The target is bacterial ferrous iron transport protein A.

Target sequence: MKILSLNLVTSGIPHKIVEIKSGLEARKKLLAMGIHVGDAIIKLNHSRWSPVLIRNVTTRSSKIAIGQGLASKILVGDDQL

Starting antibody Fv, numbered sequentially along each chain: VH: QVQLVQSGAEVRKPGASVTVSCKTSGYTFLFYAIVWVRQAPGQGLEWMGVISPFEGKTYFAQKFKGRVTLTRDTSTSTVFMELSSLRSDDTAIYYCAREIDFSENAGSDGQLEFWGQGTLVTVSS VL: DIVMTQSPLSLPVTPGEAASISCRSSQSLVNSNGNNDLDWYLQKPGQSPQLLIYLASKRFTGVPHRFSGSGSGTEFTLKISRVEAEDVGVYYCMQALGSYTFGQGTKVEIK

In silico complex, binder last:
């Protein structure tokens, strides 16, 4: 099983959030955005410059934008869902 | 419709600074980075750098580091490029550009679909 | 930086004639997805650049089928099967694998 950061994962397929490697403030920000460990998400775009865009499949969210730096601290499993 | 509308032509003396604005419309400003490219008279295209409006993070071509500042105003959906310590060889048309819609993107960078009209900056001694 | 070299730099053509522009990179442009990060742009006289081809071979929406791109790795070609008057301008290749860099441009004009 591979574990990758959110900013590097393949777009268009579901991934499960396994860990958030950040301090309390970043975790609160992600929680306020509807992002939880264990959620399934789909990355919608590919760009080194633009924010990472996702949909949370678990919560059936609209588009969520996450900065590249914060996205690099969100670890996802390479399990097929 | 996606539009990038730039500020008007500027004339400056060597050593001054200039700011070019790029007002965007027709899409979600925060979702797409804005690239800056310039073209000296009779010359080719030259990439200067990029700004992510989401968090204001910037990346620059090595040639321009230290002289270029990129900022944005999220309330007006506008990005700004400032070039300082101007020299006569900075005379050029400056363009802002945006990447292709992410639904058309096949997992790569580049693909500059939308361009501003260009802003002529003339630096004369 | 990745250096992009175009040839020819000037290409006078007769209307209806085929045209071919080559672009060479100083290193492979194959990205981690296996695609070539190479775009082609046309700048018509007095206009901003417009995207023609992306990922070396994919025609952008609305681009006439007489334009085609090919190549991989370090060698790329843009072909215009039958040049029309509206095709005049300067053609640029651009790599997007690293810090973006453009070729020198190829000026296509009617002779």
């Amino acid at each position: 099983m591979k574990i990758l950061s959110l900013n590097l994962v393949t777009s268009g397929i579901p991934h499960k959030i396994v860990e958030i490697k950040s301090g309390l403030e970043a975790r609160k920000k992600l929680l306020a955005m509807g992002i939880h460990v264990g959620d399934a998400i789909i990355k919608l775009n590919h760009s080194r410059w633009s924010p990472v865009l996702i949909r949370n499949v678990t919560t059936r969210s609209s588009k969520i934008a996450i900065g590249q730096g914060l996205a690099s601290k969100i670890l996802v499993g390479d399990d097929q869902l | 419709q996606v539009q990038l509308v730039q500020s008007g032509a500027e004339v400056r003396k060597p050593g001054a600074s200039v700011t070019v604005s790029c007002k965007t419309s027709g899409y979600t400003f925060l979702f797409y980075a804005i690239v800056w490219v310039r073209q000296a008279p009779g010359q080719g295209l030259e990439w200067m750098g990029v700004i992510s409006p989401f968090e204001g993070k910037t990346y620059f071509a090595q040639k321009f580091k230290g002289r270029v500042t990129l900022t944005r105003d999220t309330s007006t959906s506008t990005v700004f490029m400032e070039l300082s310590s101007l020299r006569s060889d900075d005379t050029a048309i400056y363009y802002c550009a945006r990447e292709i819609d992410f639904s058309e993107n096949a997992g790569s960078d580049g693909q500059l679909e939308f361009w501003g009209q260009g802003t002529l900056v003339t630096v004369s001694s | 930086d990745i250096v992009m070299t175009q040839s020819p730099l000037s290409l006078p053509v007769t209307p209806g004639e085929a045209a071919s522009i080559s672009c060479r990179s100083s290193q492979s442009l194959v990205n981690s997805n296996g695609n070539n990060d190479l775009d082609w742009y046309l700048q018509k006289p007095g206009q901003s650049p417009q995207l023609l081809i992306y990922l070396a071979s994919k025609r952008f929406t609305g681009v006439p089928h007489r334009f085609s791109g090919s190549g991989s790795g370090t060698e790329f070609t843009l072909k215009i099967s039958r040049v029309e008057a509206e095709d005049v301008g300067v053609y640029y290749c651009m790599q997007a694998l690293g810090s973006y860099t453009f070729g020198q441009g190829t000026k296509v004009e009617i002779k």

None of these binders has been made or assayed, so every structure and binding effect is a prediction.

## Trial 1: H:F54L

The swap H:F54L, in CDR-H2, is favored by the calculation. (H: and L: mark the binder's heavy and light chains; residues without a prefix are the target's.) H:Phe54 lies against Pro51, Ala65, Ile66 and Gly67. Leucine gives up Gly67 but keeps the rest, so this nonpolar patch apparently needs no aromatic ring. Elsewhere, the backbone of H:Gly107 gains a hydrogen bond to His46. This design becomes the baseline.

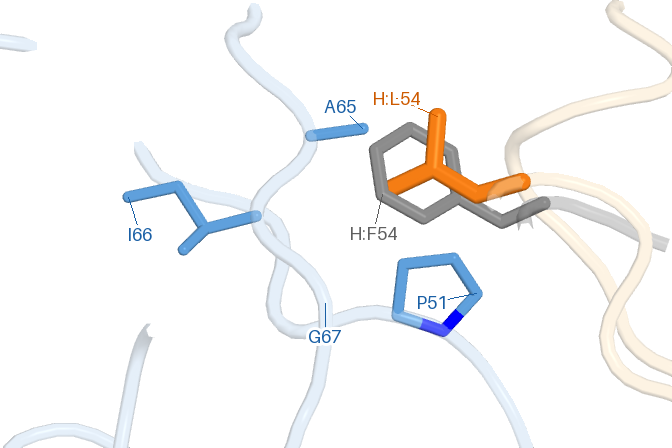
H:F54L beside Pro51, Ala65, Ile66 and Gly67, with the old side chain gray, the new one orange and target residues blue. These views use one predicted model apiece and draw its polar contacts as dashes; the discussion ignores those that don't recur across predictions.

## Trial 2: H:F31S/H:S52E/H:G107P/L:G98E

With H:F31S/H:S52E/H:G107P/L:G98E, predicted affinity falls sharply. The binder shifts, and H:Ser31 meets Asn45 and His46 instead of the Leu53, Lys63 and Ala65 surface that phenylalanine covered. H:Glu52 hydrogen-bonds to Ser50 in place of serine's bond to the Trp49 backbone. H:Pro107 and L:Glu98 lose the backbone bonds that the glycines made to His46 and Arg48. Any of these changes could contribute, and none is kept.

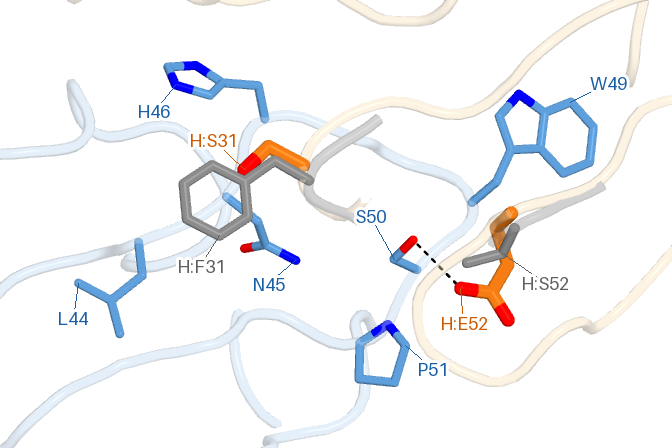
H:F31S and H:S52E near Leu44, Asn45, His46, Trp49, Ser50 and Pro51, with the old binder laid onto the new pose.

## Trial 3: H:F31Y

H:F31Y leaves predicted affinity about the same. Tyrosine covers Leu53, Lys63 and Ala65 just as phenylalanine does, and its hydroxyl finds no hydrogen-bond partner on the target. The ring seems to be the useful part of this CDR-H1 residue. The baseline keeps H:Phe31.

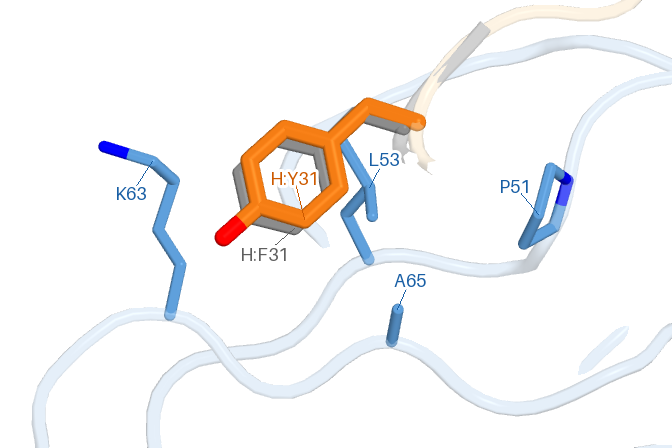
H:F31Y with Pro51, Leu53, Lys63 and Ala65.

## Trial 4: H:F31Y/L:S99G

The calculation is indifferent to H:F31Y/L:S99G. H:Tyr31 again keeps the ring's contacts, while L:Gly99 grazes Arg48 and Trp49, where serine had no steady partner. In CDR-H3, H:Asp109 gains contact with His46, but H:Phe102 leaves Leu44 and Lys63, and H:Gly107 loses its hydrogen bond. The baseline stands.

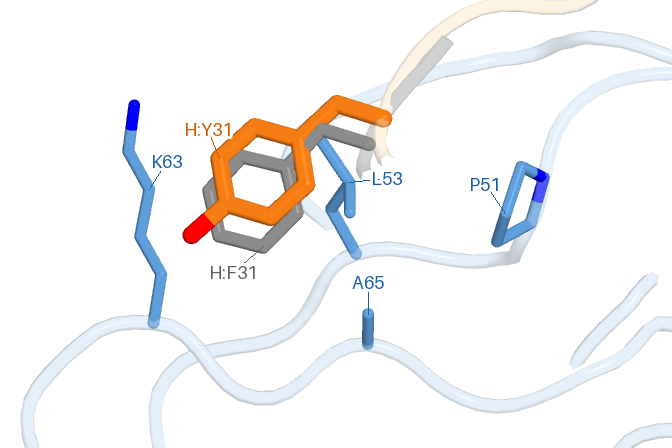
H:F31Y, one of this trial's swaps, near Pro51, Leu53, Lys63 and Ala65.

## Trial 5: H:V50Y/H:S52M

H:V50Y/H:S52M is far less likely to bind, by the model. In the baseline, H:Val50 rests against Trp49 and H:Ser52 hydrogen-bonds to its backbone. Enlarging both plausibly crowds the space that holds the tryptophan, but the variant cannot be placed reliably on the target, so its contacts are unknown. Both swaps are dropped.

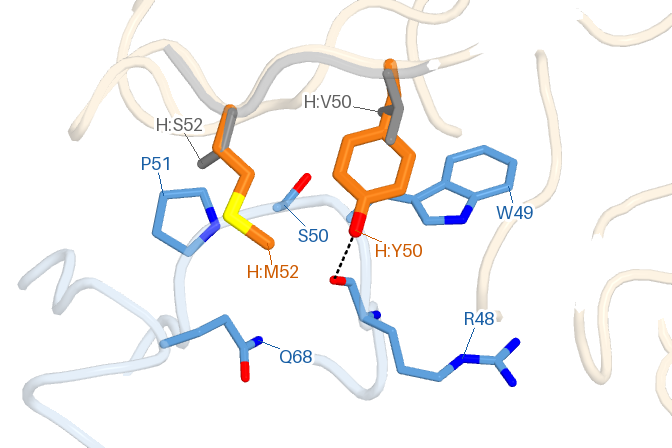
H:S52M and H:V50Y with Arg48, Trp49, Ser50, Pro51 and Gln68.

## Trial 6: H:A33V/H:Y59R

The H:A33V/H:Y59R variant is expected to be a weaker binder. Both new residues still touch Trp49, but position H:33 loses its backbone hydrogen bond to Ser50. Bonds from H:Ser52 and L:Tyr100 to Trp49 also disappear, and H:Asp109 replaces H:Glu99 as the partner of Ser47. The branched valine or the loss of the tyrosine ring may unsettle this loop's fit. Neither swap is retained.

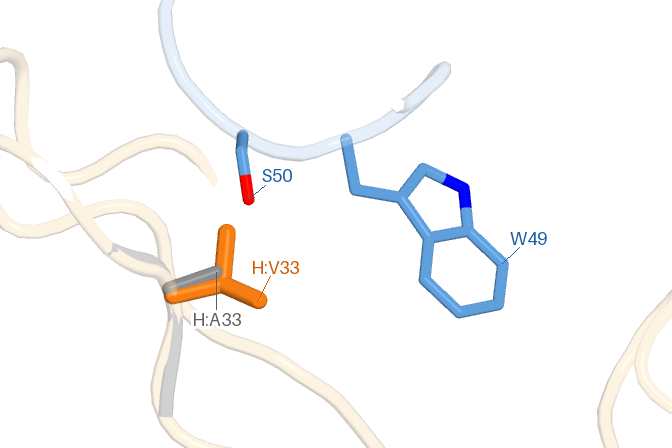
H:A33V next to Trp49 and Ser50.

## Trial 7: H:Y32L/H:F102L/H:G107R/L:G98K

H:Y32L/H:F102L/H:G107R/L:G98K is strongly disfavored by the calculation. Position H:32 stays peripheral, but H:Leu102 only brushes Leu44, where phenylalanine spanned Leu44, Asn45, Leu53 and Lys63. H:Ser103 partly fills in. Replacing the glycines again removes their backbone bonds, and H:Asp109 loosens its hold on Arg48. Lost ring contact and added positive charge near an arginine are both plausible causes. The baseline is unchanged.

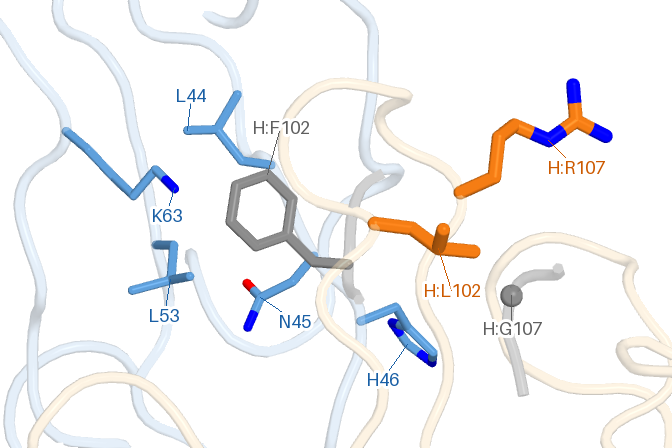
H:F102L and H:G107R with Leu44, Asn45, His46, Leu53 and Lys63.

## Trial 8: H:D109S/L:G98D

Predicted affinity falls with H:D109S/L:G98D. H:Asp109 holds Arg48 through a salt bridge and a hydrogen bond to its backbone, whereas serine only touches His46. L:Asp98 forms a new salt bridge to Arg48 in place of glycine's backbone bond. Supplying the charge from this other position does not appear to make up for the losses, and the pair is discarded.

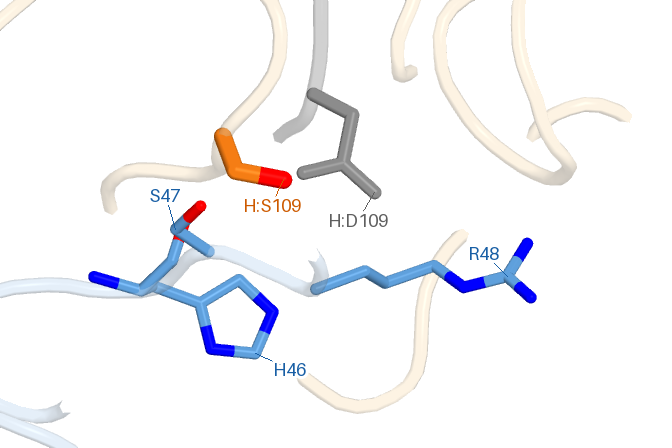
H:D109S beside His46, Ser47 and Arg48.

## Trial 9: H:D109R

On its own, H:D109R is disfavored by the calculation. The arginine hydrogen-bonds to His46, but the salt bridge is gone and a positive charge now sits close to Arg48. As in trial 8, H:Phe102 and H:Gly107 lose contacts too, though trial 4 tolerated those losses. The likelier explanation is that Arg48 benefits from an acid here, so H:Asp109 stays.

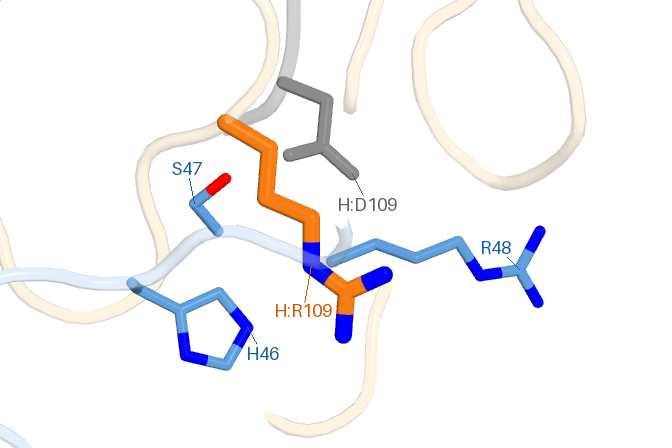
H:D109R beside His46, Ser47 and Arg48.

## Trial 10: H:Y59W

With H:Y59W, the model rates binding as about equally likely. Tryptophan leans on Trp49 as tyrosine does, and its larger ring system reaches no new partner. Either aromatic seems adequate at this CDR-H2 position, and H:Tyr59 remains.

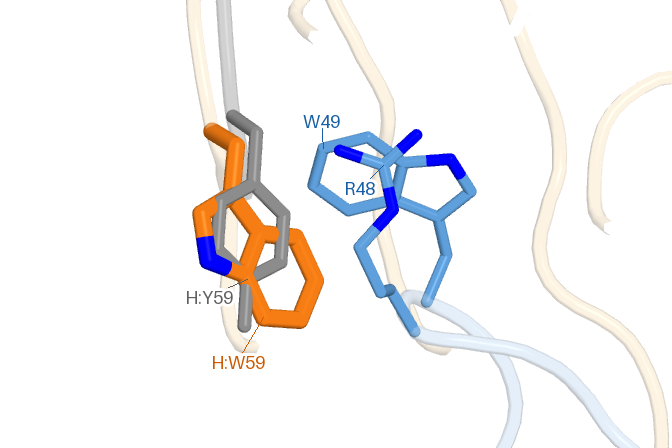
H:Y59W near Arg48 and Trp49.

## Trial 11: H:F31Y/H:F102Y/L:L97D/L:S99G

H:F31Y/H:F102Y/L:L97D/L:S99G is expected to be a stronger binder. H:Tyr102 keeps phenylalanine's contacts and adds a hydrogen bond to Lys63. L:Asp97 preserves leucine's backbone bond to Arg48 and brings negative charge nearby, although L:Ala96 and L:Gly98 lose their bonds to that arginine.

H:Tyr31 and L:Gly99 behave as in trial 4, where they made no difference together. That points to H:F102Y, L:L97D or the combination as the source of the gain. All four swaps enter the baseline.

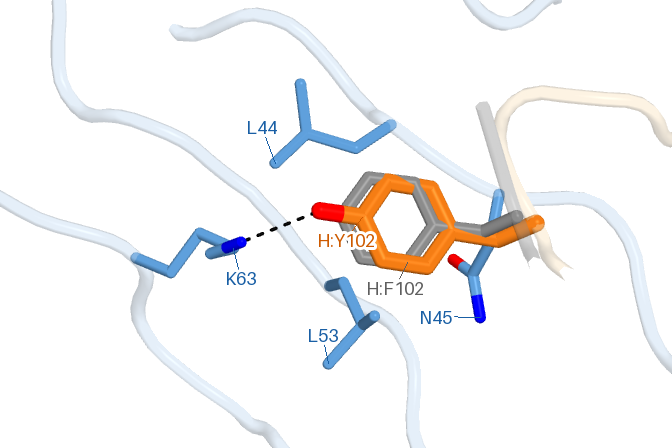
H:F102Y among Leu44, Asn45, Leu53 and Lys63.

## Trial 12: H:S52V/H:L112K

Predicted affinity rises with H:S52V/H:L112K. H:Val52 trades serine's hydrogen bond for nonpolar contact with Trp49 and Pro51, while position H:112 has no steady target contact before or after. The binder shifts: H:Glu99 exchanges its bond to Ser47 for one to the Arg48 backbone and nestles against both residues, H:Trp47 leaves Trp49, and H:Leu54 leaves Ile66.

A compact hydrophobic side chain plausibly suits the tryptophan and proline rings, though an indirect effect of the lysine cannot be excluded. Both swaps join the baseline.

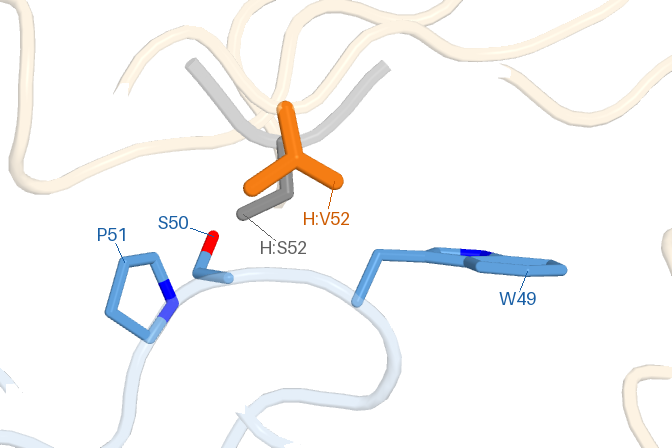
H:S52V with Trp49, Ser50 and Pro51.

## Trial 13: L:A96G

L:A96G makes little difference to predicted affinity. In this baseline, L:Ala96 of CDR-L3 rests against Arg48. Glycine, lacking the methyl group, makes a backbone hydrogen bond to it instead. The exchange appears roughly even, and alanine stays.

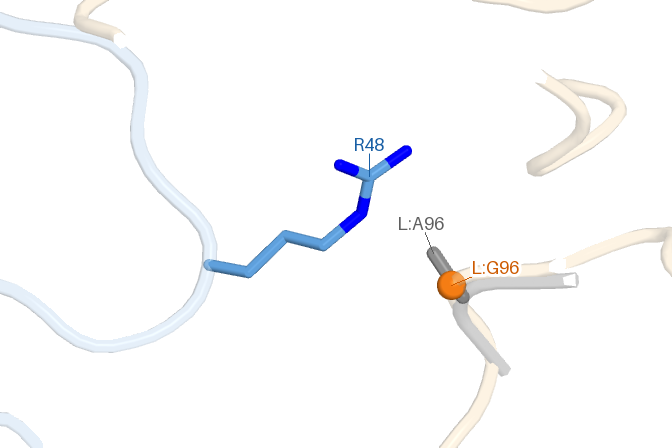
L:A96G beside Arg48.

## Trial 14: H:Y32N/H:E55M

By the model, H:Y32N/H:E55M is less likely to bind. The original residues only skim the target, H:Tyr32 at Ser50 and Pro51, and H:Glu55 at Gly67. Of these contacts, only the one with Ser50 survives. Elsewhere, H:Leu54 loses Ala65 and H:Tyr102 loses Arg48, which it contacts in this baseline, although L:Asp97 gains a backbone bond there. The edge residues may help position the loops, and both are left as they were.

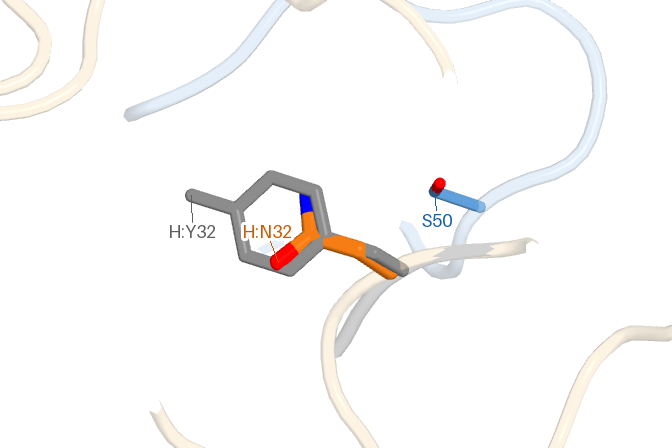
H:Y32N near Ser50.

## Trial 15: H:V50W/H:E99D

The calculation disfavors H:V50W/H:E99D. H:Glu99 runs along Ser47, Arg48 and Trp49, bonding to the backbone from Arg48 to Ser50. The shorter aspartate keeps the bonds to Trp49 and Ser50 but loses Ser47 and Arg48. H:Trp50 still touches Trp49, yet H:Val52 and H:Tyr59 no longer do, and H:Ile100 loses its bond to Ser47. Shorter reach, crowding or both could be responsible. The baseline holds.

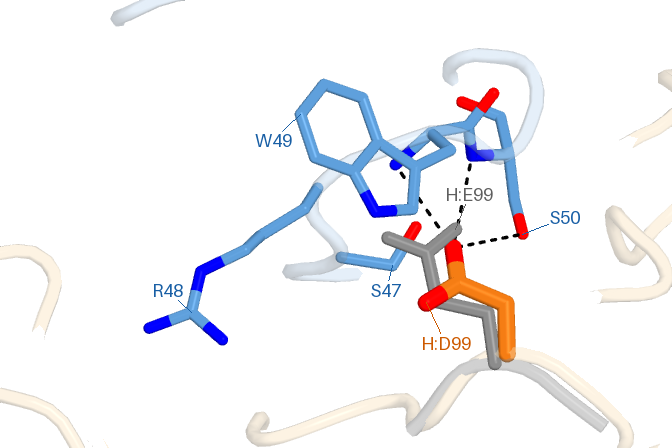
H:E99D along Ser47, Arg48, Trp49 and Ser50.

## Trial 16: L:L55F

After L:L55F, predicted affinity is essentially level. L:Leu55, in CDR-L2, makes glancing contact with His46 and Arg48, whereas phenylalanine settles against His46 alone. The firmer contact brings no evident advantage, so leucine is kept.

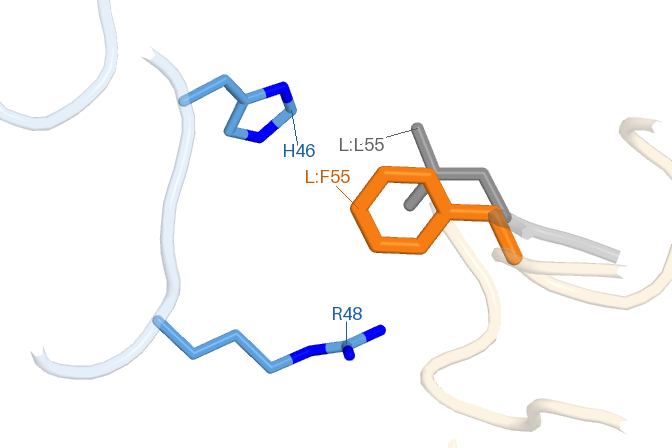
L:L55F near His46 and Arg48.

## Trial 17: H:Y31F

The reversion H:Y31F is neither favored nor disfavored by the calculation. Both rings cover Leu53, Lys63 and Ala65, which agrees with trial 3 in suggesting that the hydroxyl is dispensable. The baseline keeps H:Tyr31.

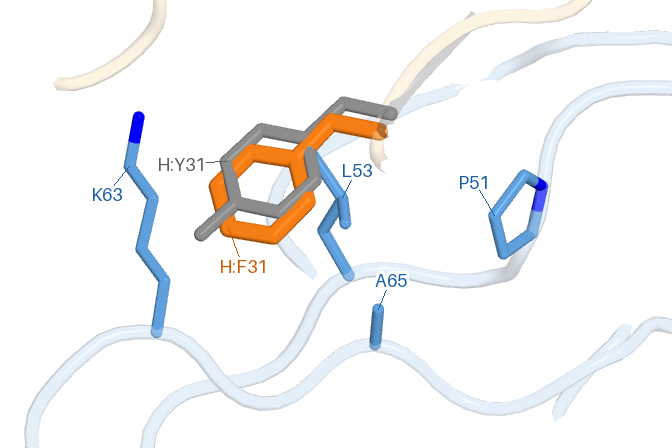
H:Y31F with Pro51, Leu53, Lys63 and Ala65.

## The resulting design

The best design is the baseline from trial 12, carrying H:F31Y/H:S52V/H:F54L/H:F102Y/H:L112K/L:L97D/L:S99G. Its interface is modelled with confidence, and it is expected to be a much stronger binder than the starting Fv.

Final sequence: VH: QVQLVQSGAEVRKPGASVTVSCKTSGYTFLYYAIVWVRQAPGQGLEWMGVIVPLEGKTYFAQKFKGRVTLTRDTSTSTVFMELSSLRSDDTAIYYCAREIDYSENAGSDGQKEFWGQGTLVTVSS VL: DIVMTQSPLSLPVTPGEAASISCRSSQSLVNSNGNNDLDWYLQKPGQSPQLLIYLASKRFTGVPHRFSGSGSGTEFTLKISRVEAEDVGVYYCMQADGGYTFGQGTKVEIK

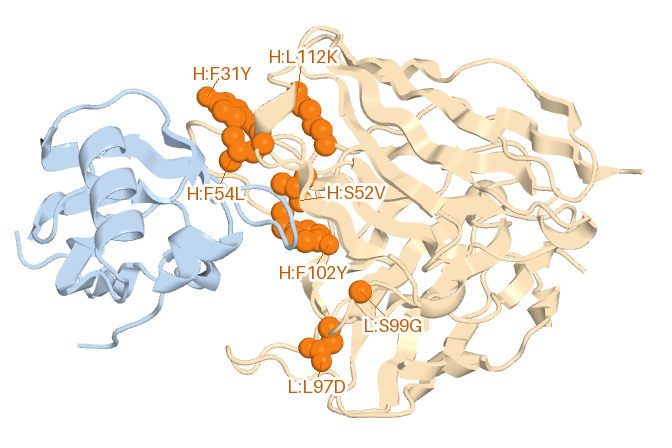
The final complex, with the target pale blue, the binder pale orange and side chains that differ from the start as orange spheres.

## What the predictions favor

The interface centers on the target loop from Asn45 to Pro51. Around Trp49, the predictions favor compact side chains at H:33, H:50 and H:52, an aromatic at H:59, and a hydrogen bond from L:Tyr100. H:Glu99 has the length to bond along the loop's backbone. Beside the tryptophan, leucine at H:54 suits Pro51 and Ala65, and either phenylalanine or tyrosine at H:31 covers Leu53, Lys63 and Ala65.

Arg48 calls for acidic partners. H:Asp109 provides one in the early pose, while L:Asp37 and L:Asp39 form the salt bridges in the final model. A ring at H:102 also appears useful: the final tyrosine lies against His46 and Arg48 and hydrogen-bonds to both.

The clearest thing to avoid is positive charge beside Arg48. Designs also fare worse with a bulky residue at H:50, a long one at H:52, a shorter acid at H:99, or replacements for H:Tyr32, H:Gly107 or L:Gly98. Those swaps were tried only in combinations, so their individual costs remain uncertain.